Designing a minibinder for a Streptomyces BN159_2729 family protein

How does a small protein grip a surface where greasy side chains, charged arginines and exposed backbone lie side by side? Covering nonpolar groups is favorable, but polar groups stripped of water need new partners. Our target, a BN159_2729 family protein from Streptomyces, poses this problem across several strands and a proline-containing loop.

The target, possibly one domain of the full protein: MSTERELTELEQQAIAWDRTCARARAVAATIREHAADQPVVKTVRPDRDRVLVALHVTDQAQWAEWSRYFGIEHVTEQPLPYAVCGEGYRDGVRVSVVAYDVPQVRARATALAARPYLLDGIVYDLALPQRDKDGDSWFFQGERREDGMPLLSMDGRPERCTLANLVTQVGPLTSVTTTSTPVTRKGGEAA

The starting binder, 63 residues long: MVDVEDFSDEKLSKIRANFNKYLKENGAGKKLTVEDLAEIFEEFDLTEEEIKDVGVYLVYFPR

Predicted structure:
Amino acid sequence: MSTERELTELEQQAIAWDRTCARARAVAATIREHAADQPVVKTVRPDRDRVLVALHVTDQAQWAEWSRYFGIEHVTEQPLPYAVCGEGYRDGVRVSVVAYDVPQVRARATALAARPYLLDGIVYDLALPQRDKDGDSWFFQGERREDGMPLLSMDGRPERCTLANLVTQVGPLTSVTTTSTPVTRKGGEAA
Amino acid sequence: MVDVEDFSDEKLSKIRANFNKYLKENGAGKKLTVEDLAEIFEEFDLTEEEIKDVGVYLVYFPR
């Protein structure tokens, strides 16, 4: 004759697992709703206690945006030449994200850049001004932190910011390729 | 990414066996091309999209 405590422990484990899987299904539904009209998101599938997501990106900005959305911190890039995999979380549920074409998009960006710098899977061309989300331009002045992280400044300003902090605080950054530098009537005192 | 519903367990088992044999013969750390994967999976008549999805499944989601 089983005690109520023994039945409760086994039943509690089964109930907890079912609840965990139900949370994954609910998170998958939330992700699908968020992504409903976005062709970059091809698959959102609950898988037991986690959600699997497949992305097909066409540019670095899409990958950066979705990496931020899922909170991806670590990316596995080998051995497949056509996709990367990252682990993230949404609402306490693990999300495993595979992103097709990230290596090709990155390789194209690298090939086009005069001074490529790779930060968190995104290639920046340090030879170009970087425009932040507010429209301000940031310039690489040749200075780097001891770990090699580029320092950028706004024109005429003494403040030096790491590329990483700029991306976090005022990103996304866009390299300015077809627009002239911001016009100032005071040439000659480059900051 | 492979939909589990698209392939039977038996088909996936054969696919995994072919993949593991290839890695044993060529080295587990080898960078895999799409052409390599197409050769490994030739007998299963997969589209290029299916080949890529299976590769992701085997490499990134091995369970």

Every structure and outcome here is computed, not measured in an experiment. Each round mutates the best binder so far, called the reference.

Binder F61, just beyond helix 3, lies against the target's L52, C85 and S96. What does F61L do? The design is predicted to bind better and becomes the reference. Leucine touches target L52 and V98 and makes a backbone hydrogen bond to R50, so the smaller side chain may settle more easily onto the strands.

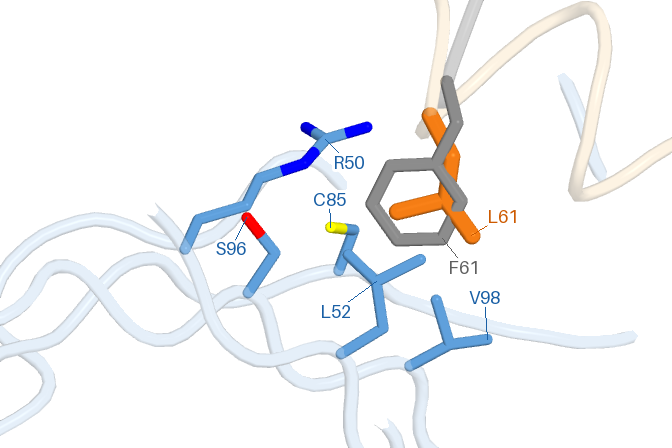
F61L, with the old side chain gray, the new one orange, and target R50, L52, C85, S96 and V98 blue. Throughout, dashed lines are the polar contacts of just the one model drawn; the text follows the consensus of the predictions, so the two can differ.

Can threonine, in L61T, take over those contacts with target R50, L52 and V98? Predicted binding is far weaker. T61 keeps no lasting contact, probably because it is too short and polar for this greasy patch.

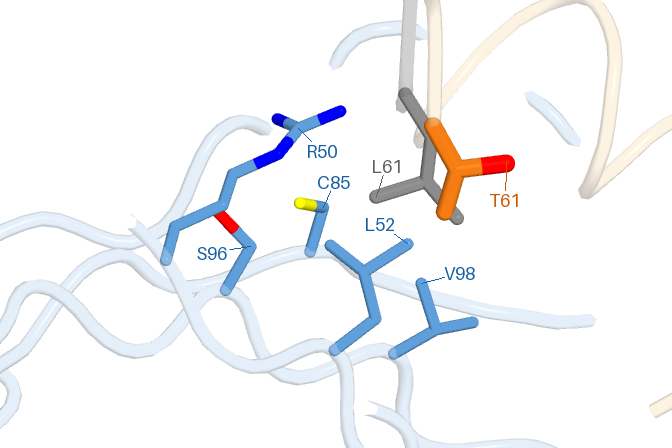
L61T beside target R50, L52 and V98.

Binder K52, in helix 3, leans on target Y82 and makes a backbone hydrogen bond to it. What about K52R? It is predicted to bind worse. Arginine keeps those interactions and adds a salt bridge to target D101, so the contacts do not explain the loss.

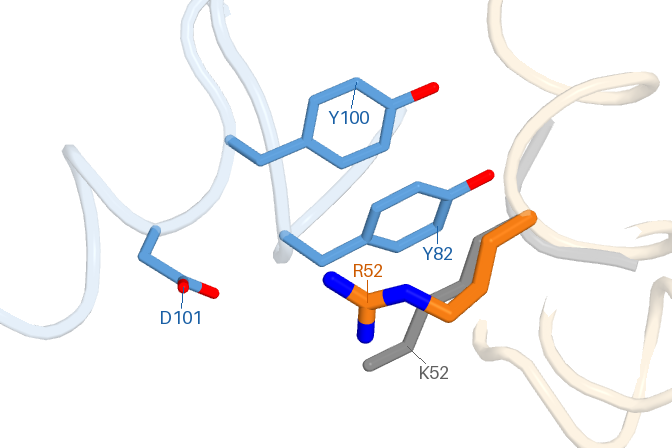
K52R near target Y82, Y100 and D101.

Binder Y60, also in helix 3, nestles among target T76, Q78, L80, A83, V84 and C85, hydrogen bonding to the A83 backbone. How does Y60L fare? This variant is predicted to bind more weakly. Leucine loses T76 and the hydrogen bond, suggesting that tyrosine's reach and hydroxyl are useful here.

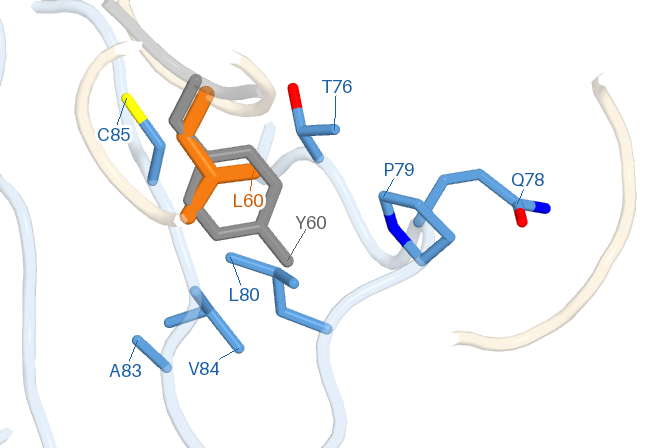
Y60L among target T76, Q78, L80, A83 and C85.

Suppose the leucine against target L52 and V98 becomes methionine: what follows from L61M? Weaker binding is predicted. Methionine touches the same pair, but the backbone hydrogen bond to target R50 disappears. Perhaps a flexible, unbranched chain seats this loop less firmly.

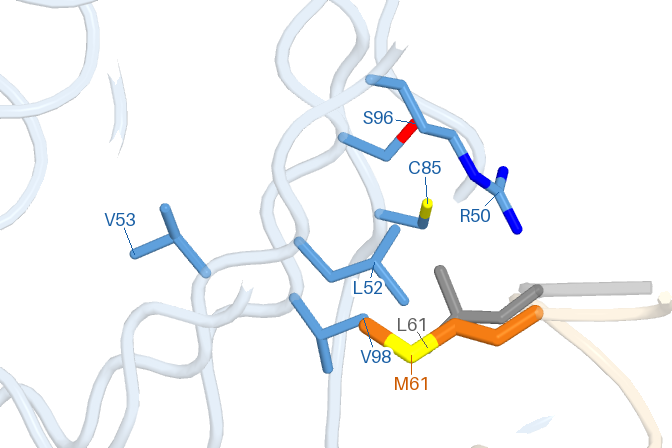
L61M beside target R50, L52 and V98.

Binder V56, in helix 3, meets target V98 and Y100. What does the extra carbon of V56I do? The design is predicted to bind worse. Isoleucine also reaches target L80 and Y82, so lost contact is not the explanation; crowding might be.

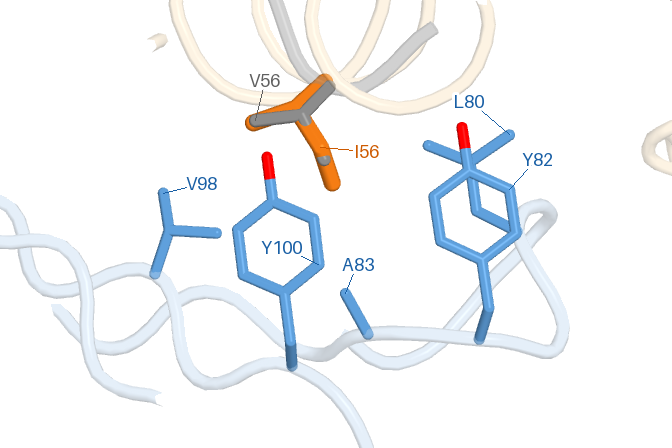
V56I among target L80, Y82, V98 and Y100.

Binder I51, on the same helix, only grazes target Y82. Does trimming it with I51V matter? Predicted binding is about the same, and the reference stays. Valine grazes Y82 too, as fits a position at the margin of the interface.

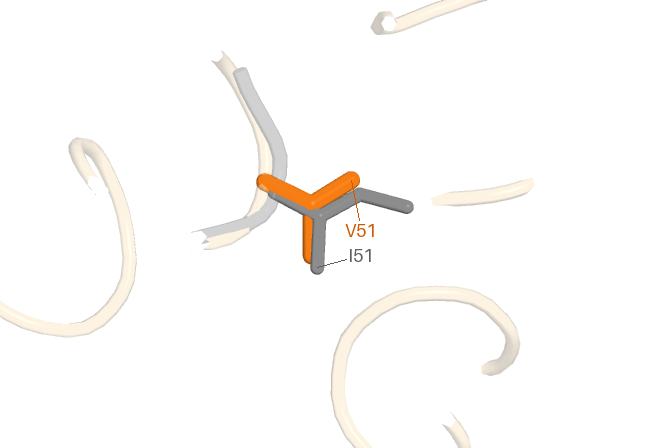
I51V, with no target residue close enough to draw.

In a binder loop, G29 has no regular partner, while L32 touches target P79 and L80 and pairs its backbone with that of P79. What if both change along with the tyrosine bonded to target A83, in G29Y/L32Y/Y60H? The result is predicted to bind far worse. Y29 finds no partner, and Y32 keeps P79 but loses L80. H60 retains only target C85 and a hydrogen bond to Q78. Uncovering L80 may contribute, though the mutations cannot be separated.

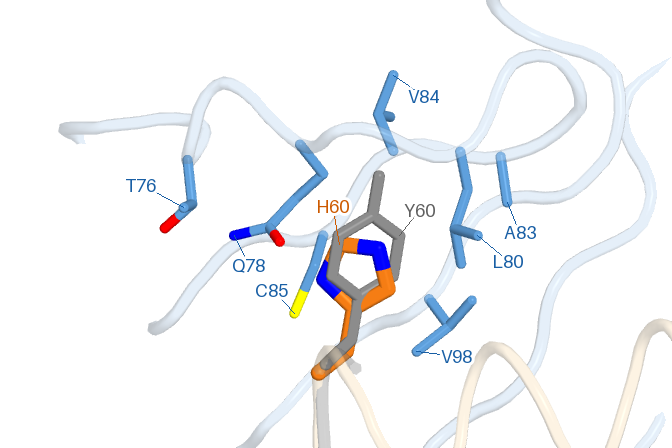
Y60H among target Q78, L80, A83 and C85.

The binder's terminal R63 sits near a like charge, target R48. What comes of replacing it together with the broadly contacting tyrosine, in Y60I/R63W? This pair is predicted to bind more weakly. W63 removes the charge but makes no stable contact, and I60 reaches only target L80, V84 and C85. The loss at position 60 plausibly outweighs any relief from repulsion.

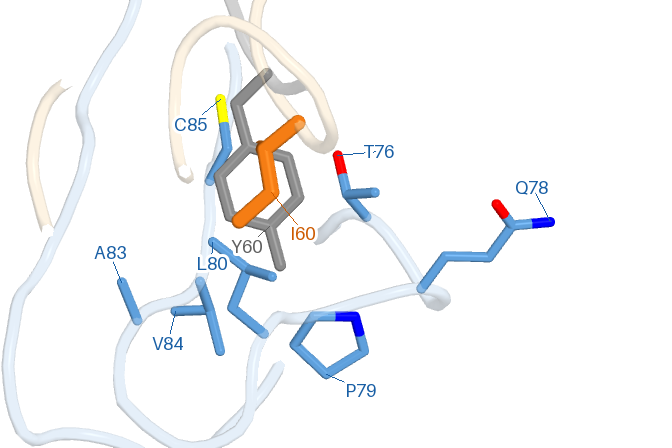
Y60I among target T76, L80, V84 and C85.

In the reference, M1 has no settled contact, K52 meets target Y82, and V56 meets target V98 and Y100. What happens with M1N/K52F/V56W? Binding is predicted to be far weaker. The binder cannot be placed reliably, so there are no new contacts to interpret. Bulky rings might obstruct helix 3, but that is conjecture.

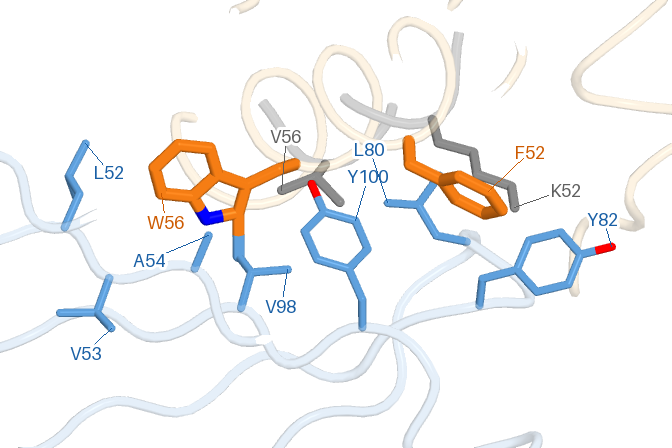
V56W and K52F near target Y82, V98 and Y100.

Binder loop residue A28 has no consistent partner, K31 touches target P81, and L61 holds target R50, L52 and V98. Where does A28P/K31I/L61F leave us? Predicted binding is essentially unchanged, and the mutations are not kept. P28 stays unengaged and I31 adds target Q78, while F61 gains S96 but loses the R50 bond. A gain and a loss may cancel.

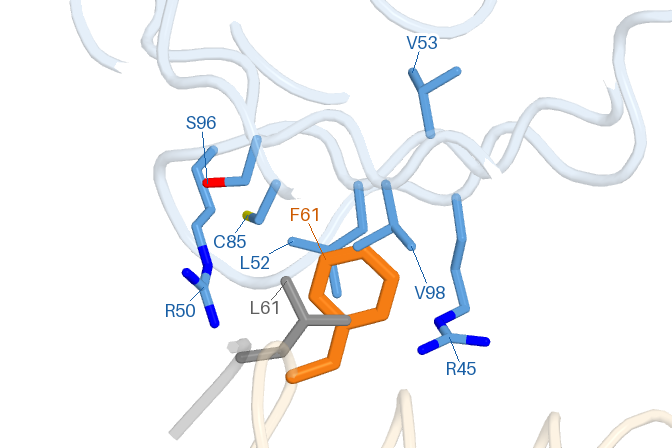
L61F beside target R50, L52, S96 and V98.

Binder V59 rests on target P79 and L80, followed by Y60 around target A83 and L61 on target L52 and V98. How does this stretch respond to V59I/Y60L/L61Q? It is predicted to bind far more weakly. I59 keeps its partners, but L60 moves onto the patch that L61 occupied, and Q61 touches only L52. The end of the helix seems to shift, vacating the tyrosine's site.

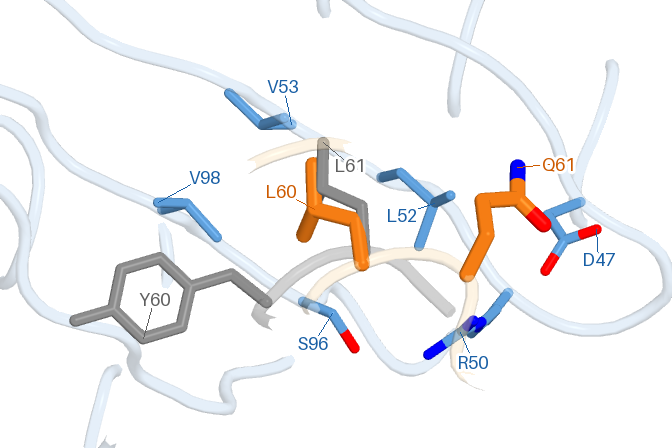
Y60L and L61Q near target R50, L52, S96 and V98, with the old binder laid onto the new pose.

Near the binder's N terminus, E5 forms a salt bridge with target R45, and K31 still touches target P81. What do you expect from E5D/K31I? The design is predicted to bind more tightly and becomes the reference. D5 gives up the bridge, I31 spreads across target Q78, P79 and P81, and binder M1 engages target T43. A nonpolar side chain plausibly suits the proline rings, although neither mutation is tested alone.

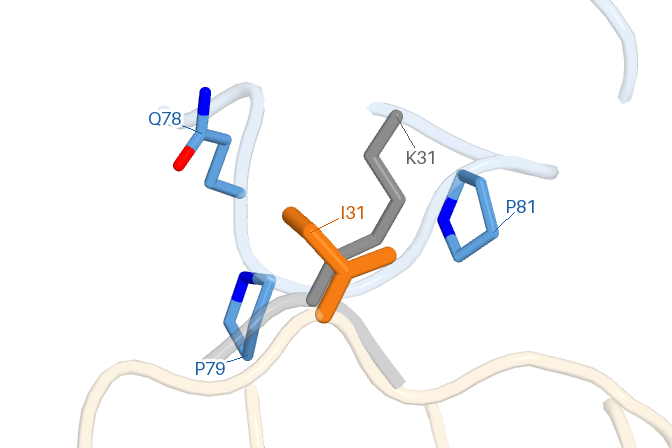
K31I against target Q78, P79 and P81.

Binder K30 brushes target P79, and L32 covers P79 and L80. What does K30T/L32F do to this loop's grip? The binder is predicted to bind worse. T30 still brushes P79, and F32 keeps the backbone pairing but loses L80, just as tyrosine did. Leucine may fit here better than a ring.

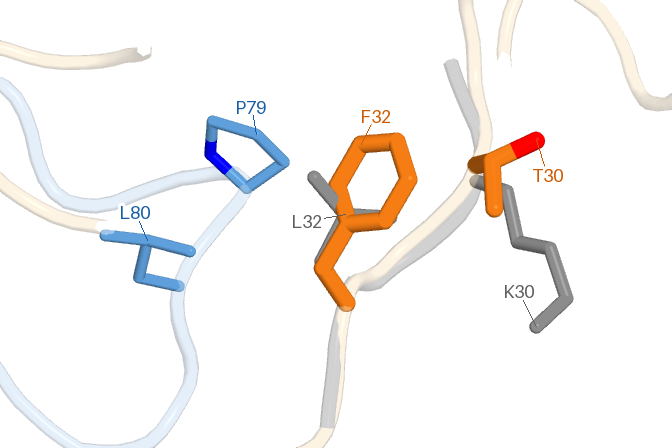
L32F and K30T beside target P79 and L80.

Binder T33 skims target P81, K52 lies on Y82, and Y60 now hydrogen bonds to the target backbone at L80 and A83. How about T33S/K52Y/Y60F? Far weaker binding is predicted. S33 and Y52 preserve their predecessors' contacts, whereas F60 loses those hydrogen bonds and target Q78. The missing hydroxyl is a likely culprit, though the other mutations may contribute.

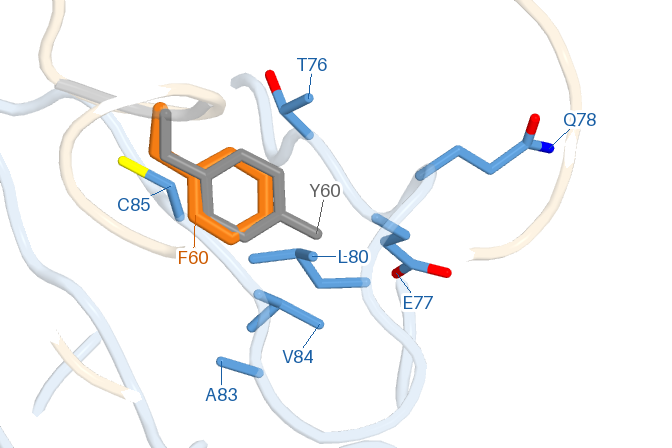
Y60F among target T76, Q78, L80 and A83.

Binder F44 lies in a loop with no persistent target contact. Does F44L make a difference? The design is predicted to bind about as well, and the reference stands. Leucine likewise stays off the target, which probably explains the indifference.

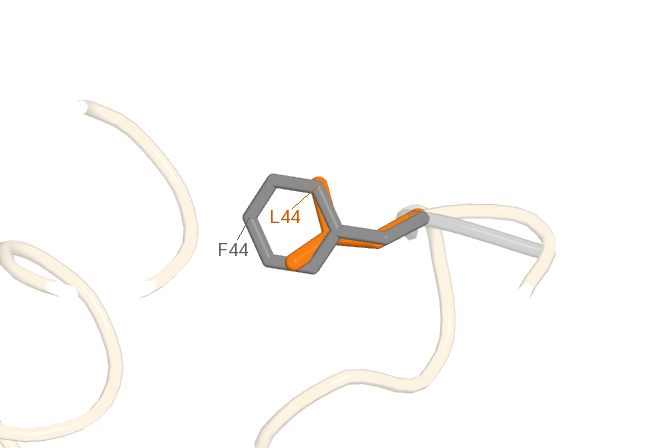
F44L, with no target residue close enough to draw.

Binder E43 in that loop and Y57 in helix 3 also lack regular partners. What results from E43D/F44L/Y57Q? This combination is predicted to bind better, and all three mutations are carried forward. Q57 hydrogen bonds to target R45, while D43 and L44 remain unengaged. An amide oxygen suits arginine, and F44L alone changed little, so Y57Q is the likeliest source, though E43D cannot be excluded.

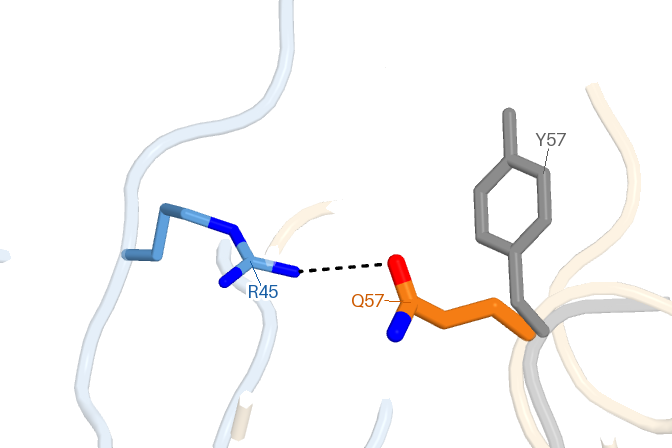
Y57Q beside target R45.

Binder I31 covers target Q78, P79 and P81, I51 grazes Y82, and Y60 bonds to the L80 and A83 backbone. What is the effect of I31R/I51Y/Y60L? The design is predicted to bind far worse. R31 only skims the target loop, Y51 adds nothing, and L60 loses the hydrogen bonds along with target T76 and Q78. Y60L was unfavorable alone, and loosening position 31 probably compounds it.

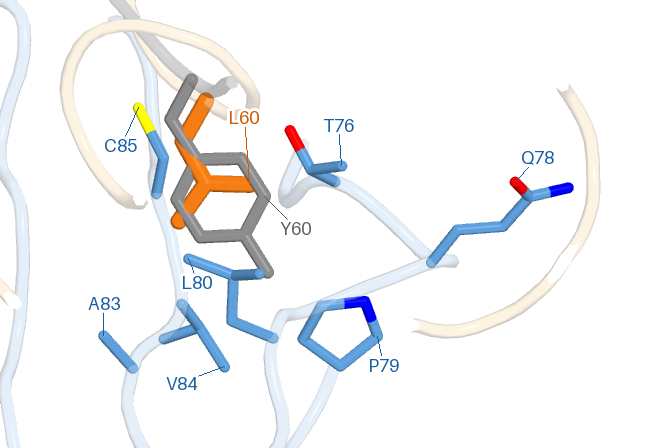
Y60L among target T76, Q78, L80 and A83.

The best design overall carries E5D/K31I/E43D/F44L/Y57Q/F61L. Its interface is modelled with confidence, and it is predicted to bind far more tightly than the starting binder.

Its sequence: MVDVDDFSDEKLSKIRANFNKYLKENGAGKILTVEDLAEIFEDLDLTEEEIKDVGVQLVYLPR

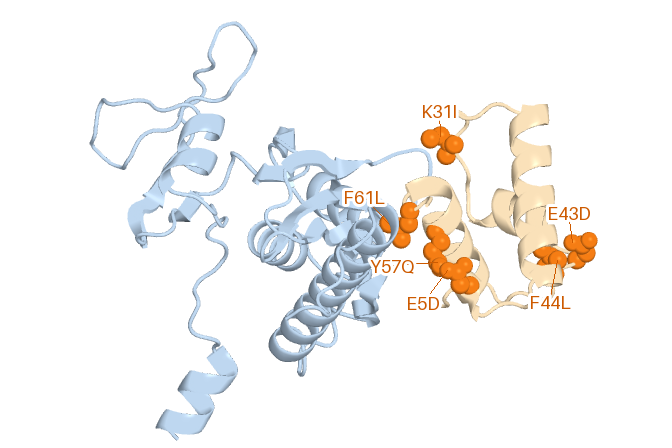
The final complex, with the target pale blue, the binder pale orange, and side chains that differ from the start as orange spheres.

So what does this target want? The predictions favor tyrosine at binder position 60, with its ring against the target and its hydroxyl available to the backbone of L80 and A83. They favor leucine at 61 over target L52 and V98, valine at 56 against V98 and Y100, and lysine over arginine at 52 beside Y82. Along the target's proline loop, they lean toward aliphatic side chains, isoleucine at 31 and leucine at 32, with backbone pairing to P79. Polar partners complete the modelled interface: binder D3 and Q57 for target R45, and binder D53 for target Y100.

The same predictions argue against replacing Y60, making position 61 polar, enlarging 56 and, more tentatively, putting a ring at 32. Fit appears to matter more than added contact, since neither a larger side chain nor an extra salt bridge guarantees tighter predicted binding.